# Tuning a nanobody against a colicin D immunity domain protein

The target was a colicin D immunity protein domain-containing protein from Clostridia.

Target sequence: MDGIKFKKEILNQIRRYLKGEITKEEYYDIAEPFYSEYADCCNDEIFKNKFFETVVNACIYYIDEPGLTPEIKEKEFYKELNYAYKELEKLK

Starting nanobody, numbered sequentially rather than by an antibody scheme: QLQLVESGGGLVQAGGSLRLSCTASGRAAYMGWFRQGPGKEREFVARIEWGGTKTYYADSVKGRFTISRDNAKNTLYLQMNSLKSEDTAVYYCAATNRFRGFFDEESLSWGKGTRVTVSS

Predicted starting complex, target first:
């Protein structure tokens, strides 16, 4: 796994969620292990910082947050990952 | 495993101010402060995500405490103003590089704590 392939796969995982191919929970189950395993193959700290600011933050607030309804969590997660895709694509 | 080192605790008079710091060994998706007062359970104080735009505070500290972070230094801060005797506690830095589970204590890394004593 090199840094270019790492960024491409990060974007692909987000795209699959946005297209409805996988659920929010399935995205999390794929993305966290992938990042944990391969992030050190990528030296692009700007890309990784943006991923933390957008995707990781969305996972923190909208997957397990007990104070939000499932409907709000789904809506906000989609919104945040759509934004994340646009920003990360600029940094690829 | 993130390693976290707090500093900045001390003795201060009521109404005074202190600034706590916590340096992490690496990137943390989520950082926060907890505290444990004498004879009390550990309680949440404040948290901040990587981007710094979303902050949460316990009601007891809102308007008096400000959490912030410097991602270039992997450092978390807690500015504590208008301190009260009730703020006397050991303050713990907590963090995770996982995508969720900040309120899941098993997924957090913890510092050893820094003591704050507020005298009347």

All structures and binding effects described here were computed, not measured.

## Variant 1: R47S

Binder Arg47 had no lasting contact with the target. Per the model, R47S probably left recognition intact. Serine made no steady contact either, so there was presumably little to lose, and the starting design remained the parent.

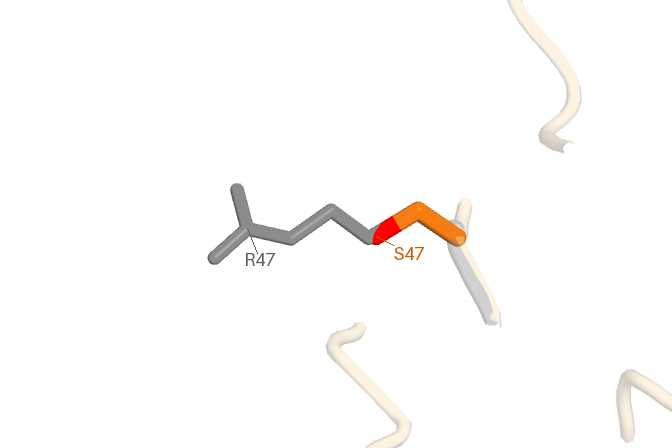
R47S, with the old binder laid onto the new pose, the old side chain gray and the new one orange; target residues, blue in close-ups, are too distant to be drawn. The close-ups each come from a single predicted structure, whose polar contacts are dashed; the description keeps to bonds found in a majority of the models.

## Variant 2: R27L/F99R

Binder Arg27 formed a salt bridge with target Glu45, hydrogen-bonded to Asn49 and lay against Phe52 and the like-charged Lys48. Binder Phe99 nestled among target Tyr28, Glu32, Tyr35, Phe51, Val56 and Cys59, with a main-chain hydrogen bond to Ile60.

The predicted affinity of R27L/F99R came out behind the parent's. The model could not place the variant reliably. A charge in the largely hydrophobic Phe99 site was a plausible culprit, but the two mutations could not be separated.

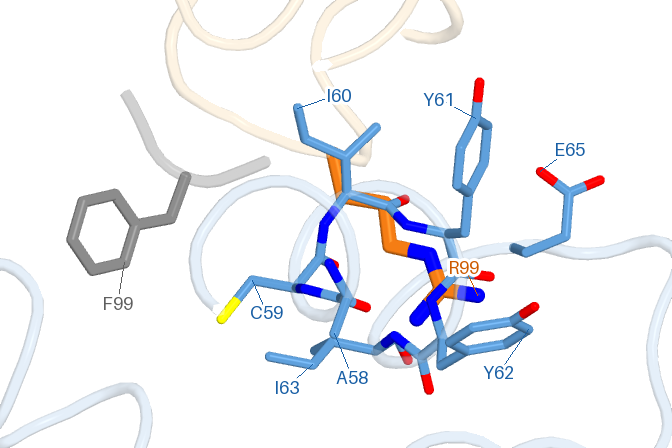
F99R, laid onto the parent's pose, with target residues Ala58 to Ile63 and Glu65.

## Variant 3: R98L

Binder Arg98 lay against target Glu32 and formed a salt bridge with it. With R98L, the modelled association seemed to deteriorate. No convincing pose emerged, so I could only infer that a greasy side chain made a poor neighbor for that carboxylate.

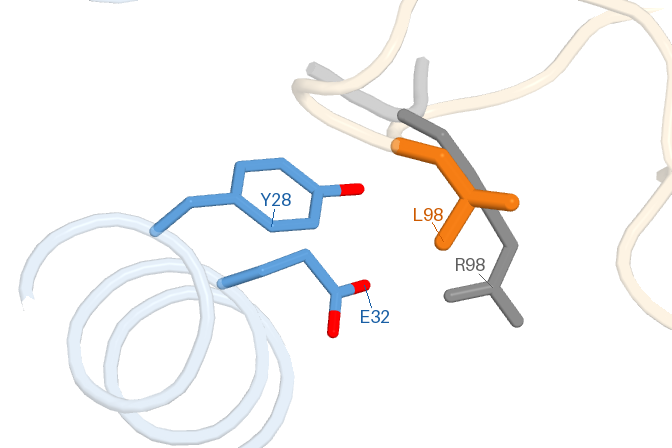
R98L with target Tyr28 and Glu32.

## Variant 4: R27V/K54L

Binder Arg27 reached target Glu45, Lys48, Asn49 and Phe52, while binder Lys54 leaned on target Tyr61. Adding R27V/K54L was predicted to make binding weaker, and left the binding mode uncertain. Valine could not supply the polar bonds of Arg27, although K54L may also have contributed.

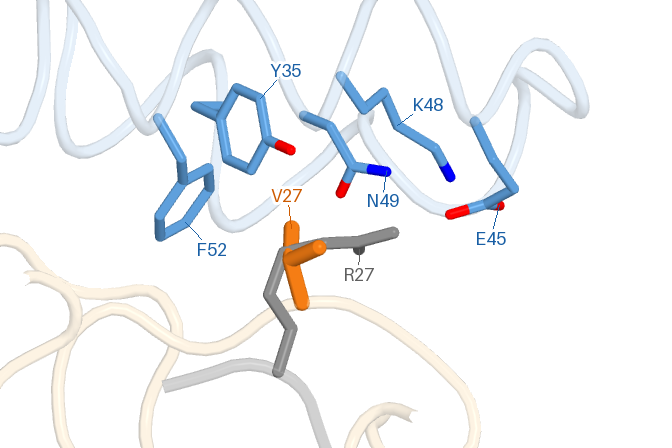
R27V with target Tyr35, Glu45, Lys48, Asn49 and Phe52.

## Variant 5: F99G

Binder Phe99 filled the site lined by target Tyr28, Val56, Cys59 and their neighbors. Per the model, F99G probably impaired recognition. The complex had no well-defined pose. Losing the ring would leave that hydrophobic site empty, and glycine may also have loosened the loop.

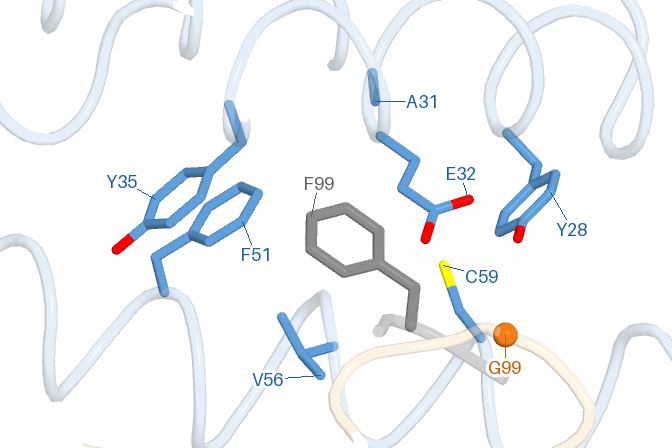
F99G, laid onto the parent's pose, with target residues including Tyr28, Glu32, Val56 and Cys59.

## Variant 6: W50Y

Binder Trp50 rested on target Phe52 alone. The computed affinity of W50Y came out ahead, and this variant became the parent.

Tyr50 kept the contact with target Phe52, also lay against Asn49 and Glu53, and hydrogen-bonded to Asn49. A phenol probably suited this mixed surface by offering both an aromatic face and a polar tip. Elsewhere, binder Phe99 gained a backbone hydrogen bond to target Glu32, and binder Phe103 met target Glu65.

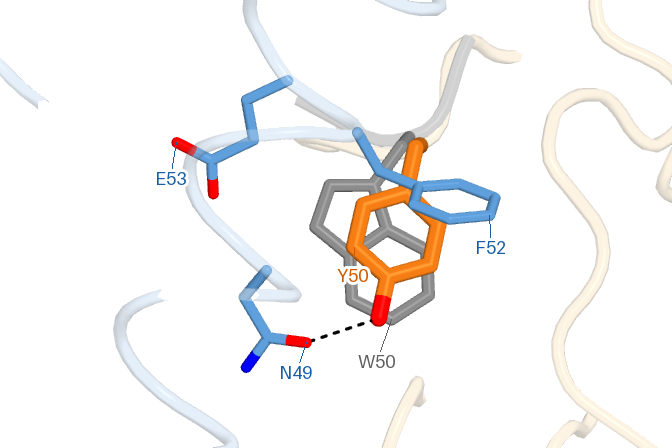
W50Y with target Asn49, Phe52 and Glu53.

## Variant 7: R100Y

Binder Arg100 lay against target Tyr28 and Asp64, forming a salt bridge with the latter. With R100Y, the predicted association seemed to worsen.

Tyr100 only grazed target Tyr28. Binder Phe99 also lost its backbone hydrogen bonds to target Glu32 and Ile60, and binder Phe103 left target Glu65. A flexible cation may have held this loop against the acidic surface better than a neutral ring could.

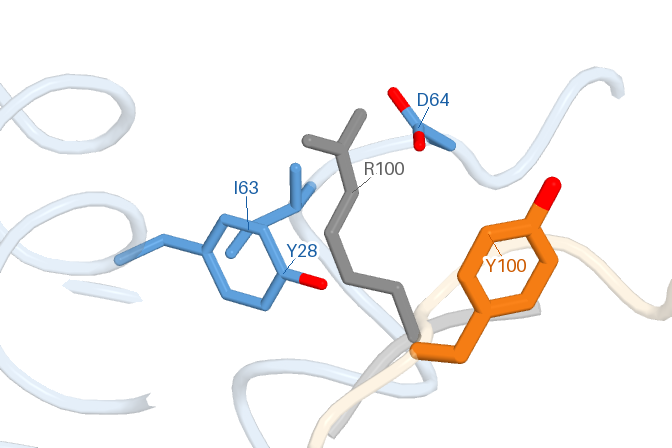
R100Y with target Tyr28, Ile63 and Asp64.

## Variant 8: R98S

Binder Arg98 still had its salt bridge with target Glu32. Adding R98S was predicted to make binding tighter, and the mutation was carried forward.

Ser98 scarcely brushed target Glu32 and Ile60. Binder Arg100 swapped its salt bridge from target Asp64 to Asp29, and binder Phe99 lost contact with target Tyr28. These contacts did not readily explain the gain. Since leucine had fared worse here, removing the charge was not enough; perhaps a small polar residue let the loop settle differently.

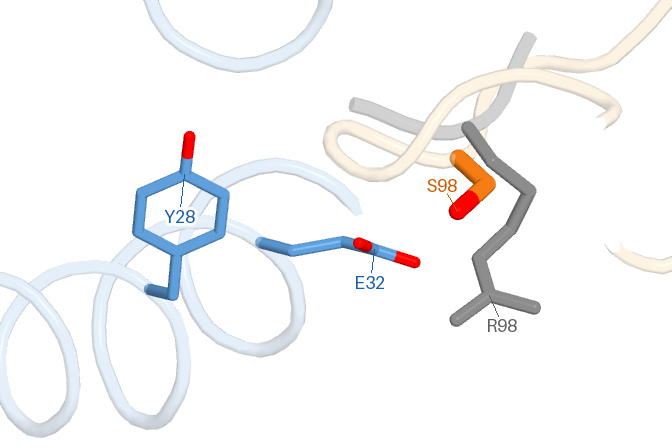
R98S with target Tyr28 and Glu32.

## Variant 9: Y30F/Y56W

Binder Tyr30 sat on target Ile60, and binder Tyr56 only just reached target Tyr61. The predicted affinity of Y30F/Y56W came out far ahead, making it the new parent.

Phe30 spread across target Asn57, Ile60 and Tyr61, and Trp56 rested on that same tyrosine. Binder Arg47 gained a salt bridge with target Glu65, while binder Glu49 and Arg27 gained hydrogen bonds to target Asn57 and the Lys48 backbone, respectively. The charges of Arg27 and Lys48 were no longer close, though binder Phe99 gave up its contact with target Tyr35 and its bond to Ile60. Shedding the hydroxyl may have seated ring 30 better on a hydrophobic patch, but neither mutation was tested alone.

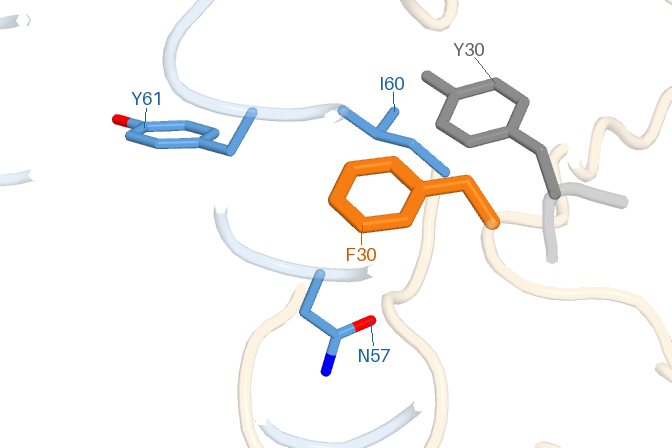
Y30F with target Asn57, Ile60 and Tyr61.

## Variant 10: R27L/R100E

Binder Arg27 bonded to target Glu45, Lys48 and Asn49 and lay on Phe52, whereas binder Arg100 now merely skimmed target Ile63 and Asp64. With R27L/R100E, the modelled association seemed to deteriorate sharply. No reliable pose was found. Leucine lacked the polar groups of Arg27, and Glu100 may have been repelled by nearby target acids.

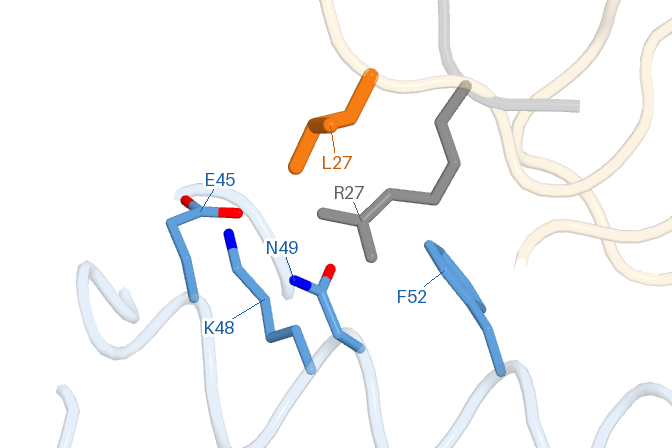
R27L with target Glu45, Lys48, Asn49 and Phe52.

## Variant 11: E49N/S98R

Binder Glu49 lay against target Asn57 and hydrogen-bonded to it, while binder Ser98 lightly touched target Glu32 and Ile60. Adding E49N/S98R was predicted to make binding much weaker.

The binder's new Asn49 kept the hydrogen bond, and Arg98 met target Glu32 without a salt bridge. Target Asn57 lost its contact with binder Phe30 and a backbone hydrogen bond with binder Tyr50, and binder Arg27 let go of target Lys48. New contacts by binder Lys54, Phe99 and Arg100 evidently did not compensate. I suspected a poorer fit around Asn57, from either mutation or both.

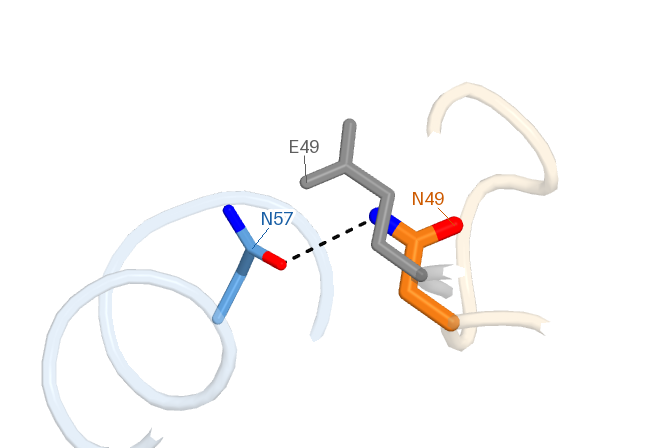
E49N with target Asn57.

## Variant 12: A29R/F99A

Binder Ala29 touched target Phe52, and binder Phe99 sat among target Tyr28, Ala31, Glu32, Val56 and Cys59. Per the model, A29R/F99A probably impaired recognition severely. The variant could not be placed with confidence. Loss of the ring echoed F99G, though arginine may also have crowded target Phe52.

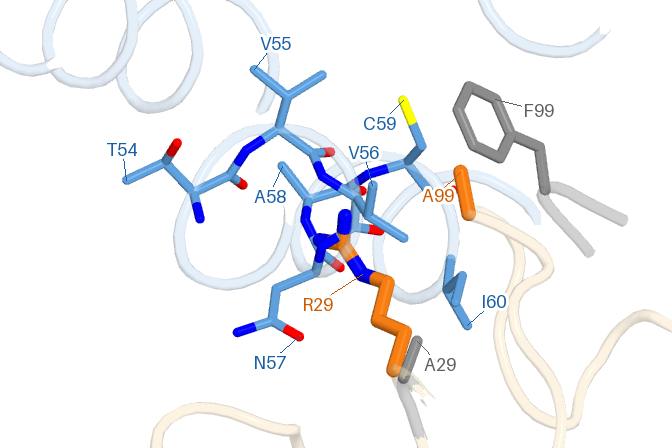
A29R/F99A, laid onto the parent's pose, with target residues Thr54 to Ile60.

## Variant 13: E49Y/S98D

Binder Glu49 engaged target Asn57, and binder Ser98 lay close to target Glu32. The computed affinity of E49Y/S98D came out far behind the parent's. With no dependable pose to inspect, excess bulk beside Asn57 and charge repulsion from Glu32 both remained possible causes.

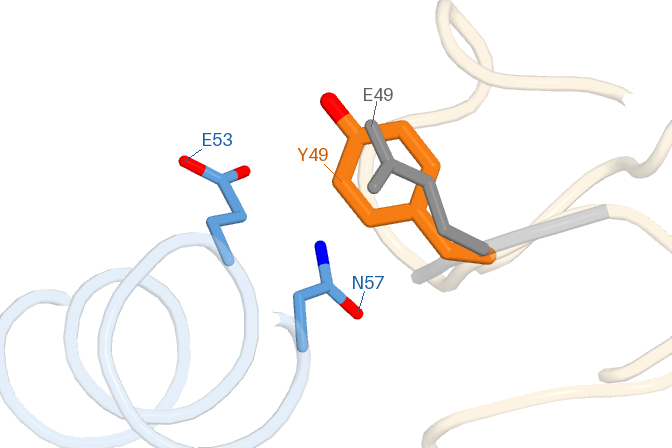
E49Y, laid onto the parent's pose, with target Glu53 and Asn57.

## Variant 14: Y50W

Binder Tyr50 contacted target Asn49, Phe52 and Glu53, with a hydrogen bond to Asn49 and a backbone one to Asn57. With the reversion Y50W, the predicted association seemed to deteriorate greatly. The pose became uncertain, but the result agreed with variant 6: this surface apparently preferred a phenol to the larger indole.

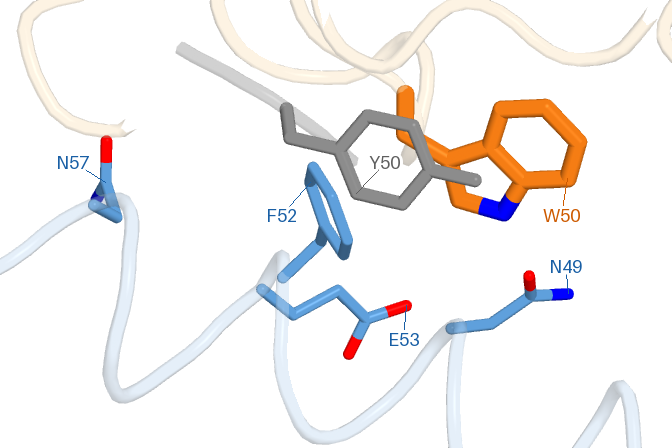
Y50W with target Asn49, Phe52, Glu53 and Asn57.

## Variant 15: R27S

Binder Arg27 spanned target Glu45, the Lys48 backbone, Asn49 and Phe52. Adding R27S was predicted to make binding far weaker, and gave no trustworthy pose. This single mutation isolated position 27, where serine was probably too short to cover Phe52 and reach the polar groups.

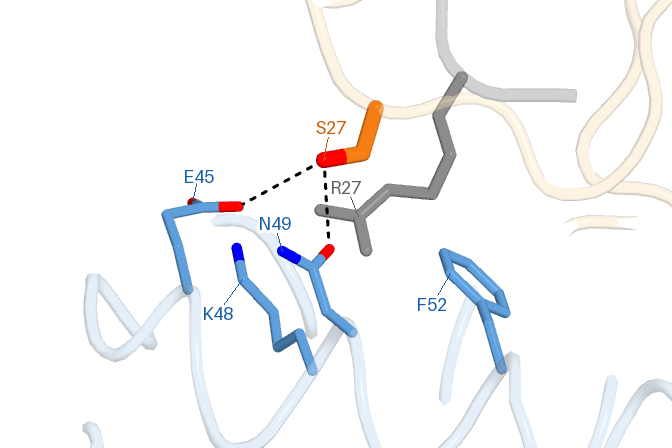
R27S with target Glu45, Lys48, Asn49 and Phe52.

## Variant 16: F30K/S98Q

Binder Phe30 covered target Asn57, Ile60 and Tyr61, while binder Ser98 made only glancing contacts. Per the model, F30K/S98Q probably impaired recognition badly. No clear binding mode remained. Lysine would be a poor substitute for a ring on that patch, and glutamine may have been too large at 98.

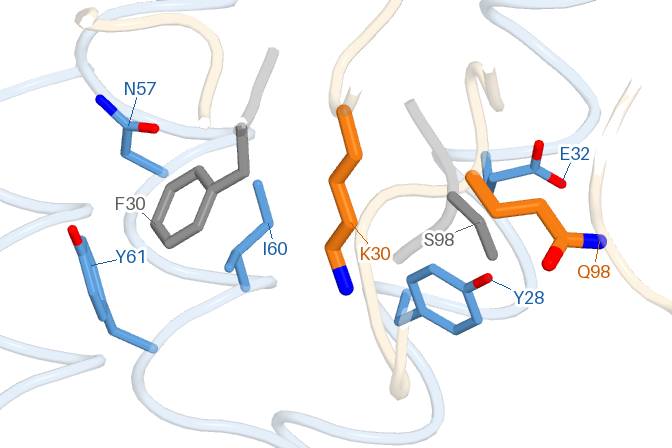
F30K/S98Q with target Tyr28, Glu32, Asn57, Ile60 and Tyr61.

## Variant 17: F99K

Binder Phe99 occupied its site around target Ala31, Val56 and Cys59, with a backbone hydrogen bond to Glu32. The predicted affinity of F99K came out far behind the parent's, again without a reliable pose. Lysine's methylenes apparently could not stand in for the ring, and burying its charge would be costly.

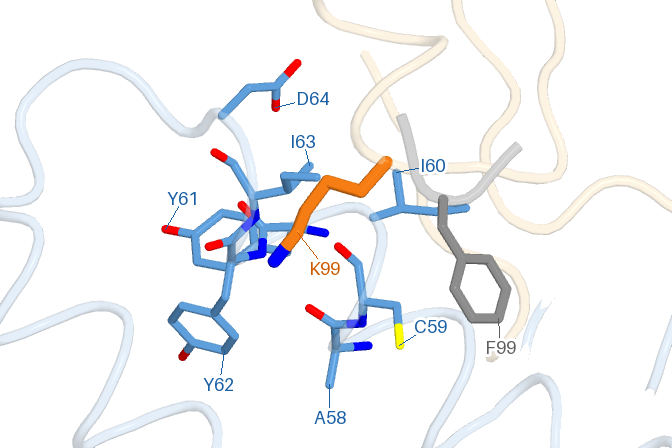
F99K, laid onto the parent's pose, with target residues Ala58 to Asp64.

## Variant 18: R27K/W56Y

Binder Arg27 held target Glu45, Lys48, Asn49 and Phe52, and binder Trp56 rested on target Tyr61. With R27K/W56Y, the modelled association seemed to improve, and both mutations were kept.

Lys27 retained the hydrogen bond to target Asn49 and the contact with Phe52, but not the bonds to Glu45 and Lys48. Tyr56 lay on target Pro66. Binder Lys54 regained target Tyr61, and binder Phe102 made a backbone hydrogen bond to target Asp64. Meanwhile, binder Tyr50 parted from target Asn49, and binder Glu49 kept only its hydrogen bond to target Asn57. The Glu45 salt bridge thus looked dispensable, though neither mutation could be credited alone.

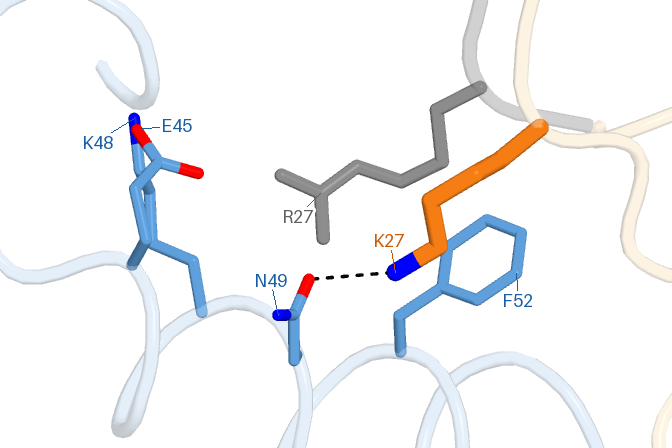
R27K with target Glu45, Lys48, Asn49 and Phe52.

## The resulting design

Variant 18 was the best overall, with a confidently modelled interface and far better predicted binding than the start. It carried R27K/Y30F/W50Y/R98S, position 56 having returned to tyrosine.

Final sequence: QLQLVESGGGLVQAGGSLRLSCTASGKAAFMGWFRQGPGKEREFVARIEYGGTKTYYADSVKGRFTISRDNAKNTLYLQMNSLKSEDTAVYYCAATNSFRGFFDEESLSWGKGTRVTVSS

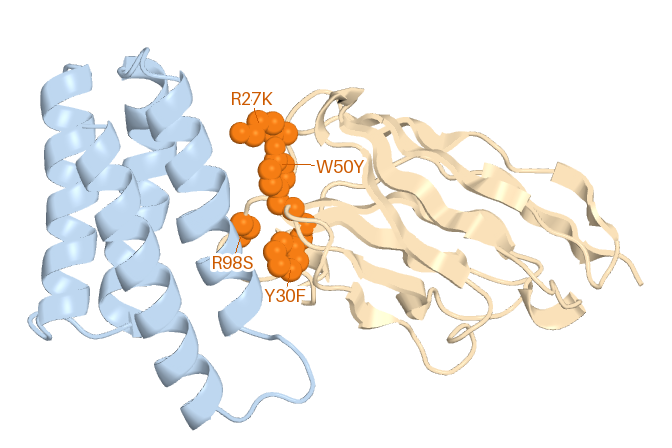
The whole final complex, with the target pale blue, the binder pale orange and side chains that differ from the start as orange spheres.

## What the target wanted from a binder

The predictions favored an aromatic core on the binder: Phe99 among target Tyr28, Ala31, Glu32, Val56 and Cys59; Phe30 across target Asn57, Ile60 and Tyr61; and Tyr50 against target Phe52 and Glu53. Single mutations supported positions 50 and 99, whereas the case for Phe30 rested on pairs. Binder position 27 did best with a long, basic side chain reaching target Asn49 and Phe52, and position 98 with a small, polar serine.

Around that core, binder Ala29 and Asn97 touched target Phe52, binder Glu49 bonded to target Asn57, and the initially idle binder Arg47 paired with target Glu65. Binder Lys54, Tyr56, Phe102 and Phe103 lined the target's stretch from Tyr61 to Pro66.

The predictions argued against shrinking or charging binder residue 99, and against tryptophan at 50, serine at 27, leucine at 98 and tyrosine at 100. Less firmly, because the mutations came in pairs, they also disfavored aliphatic residues at 27, basic ones at 29 or 30, acidic ones at 98 or 100, and replacing Glu49.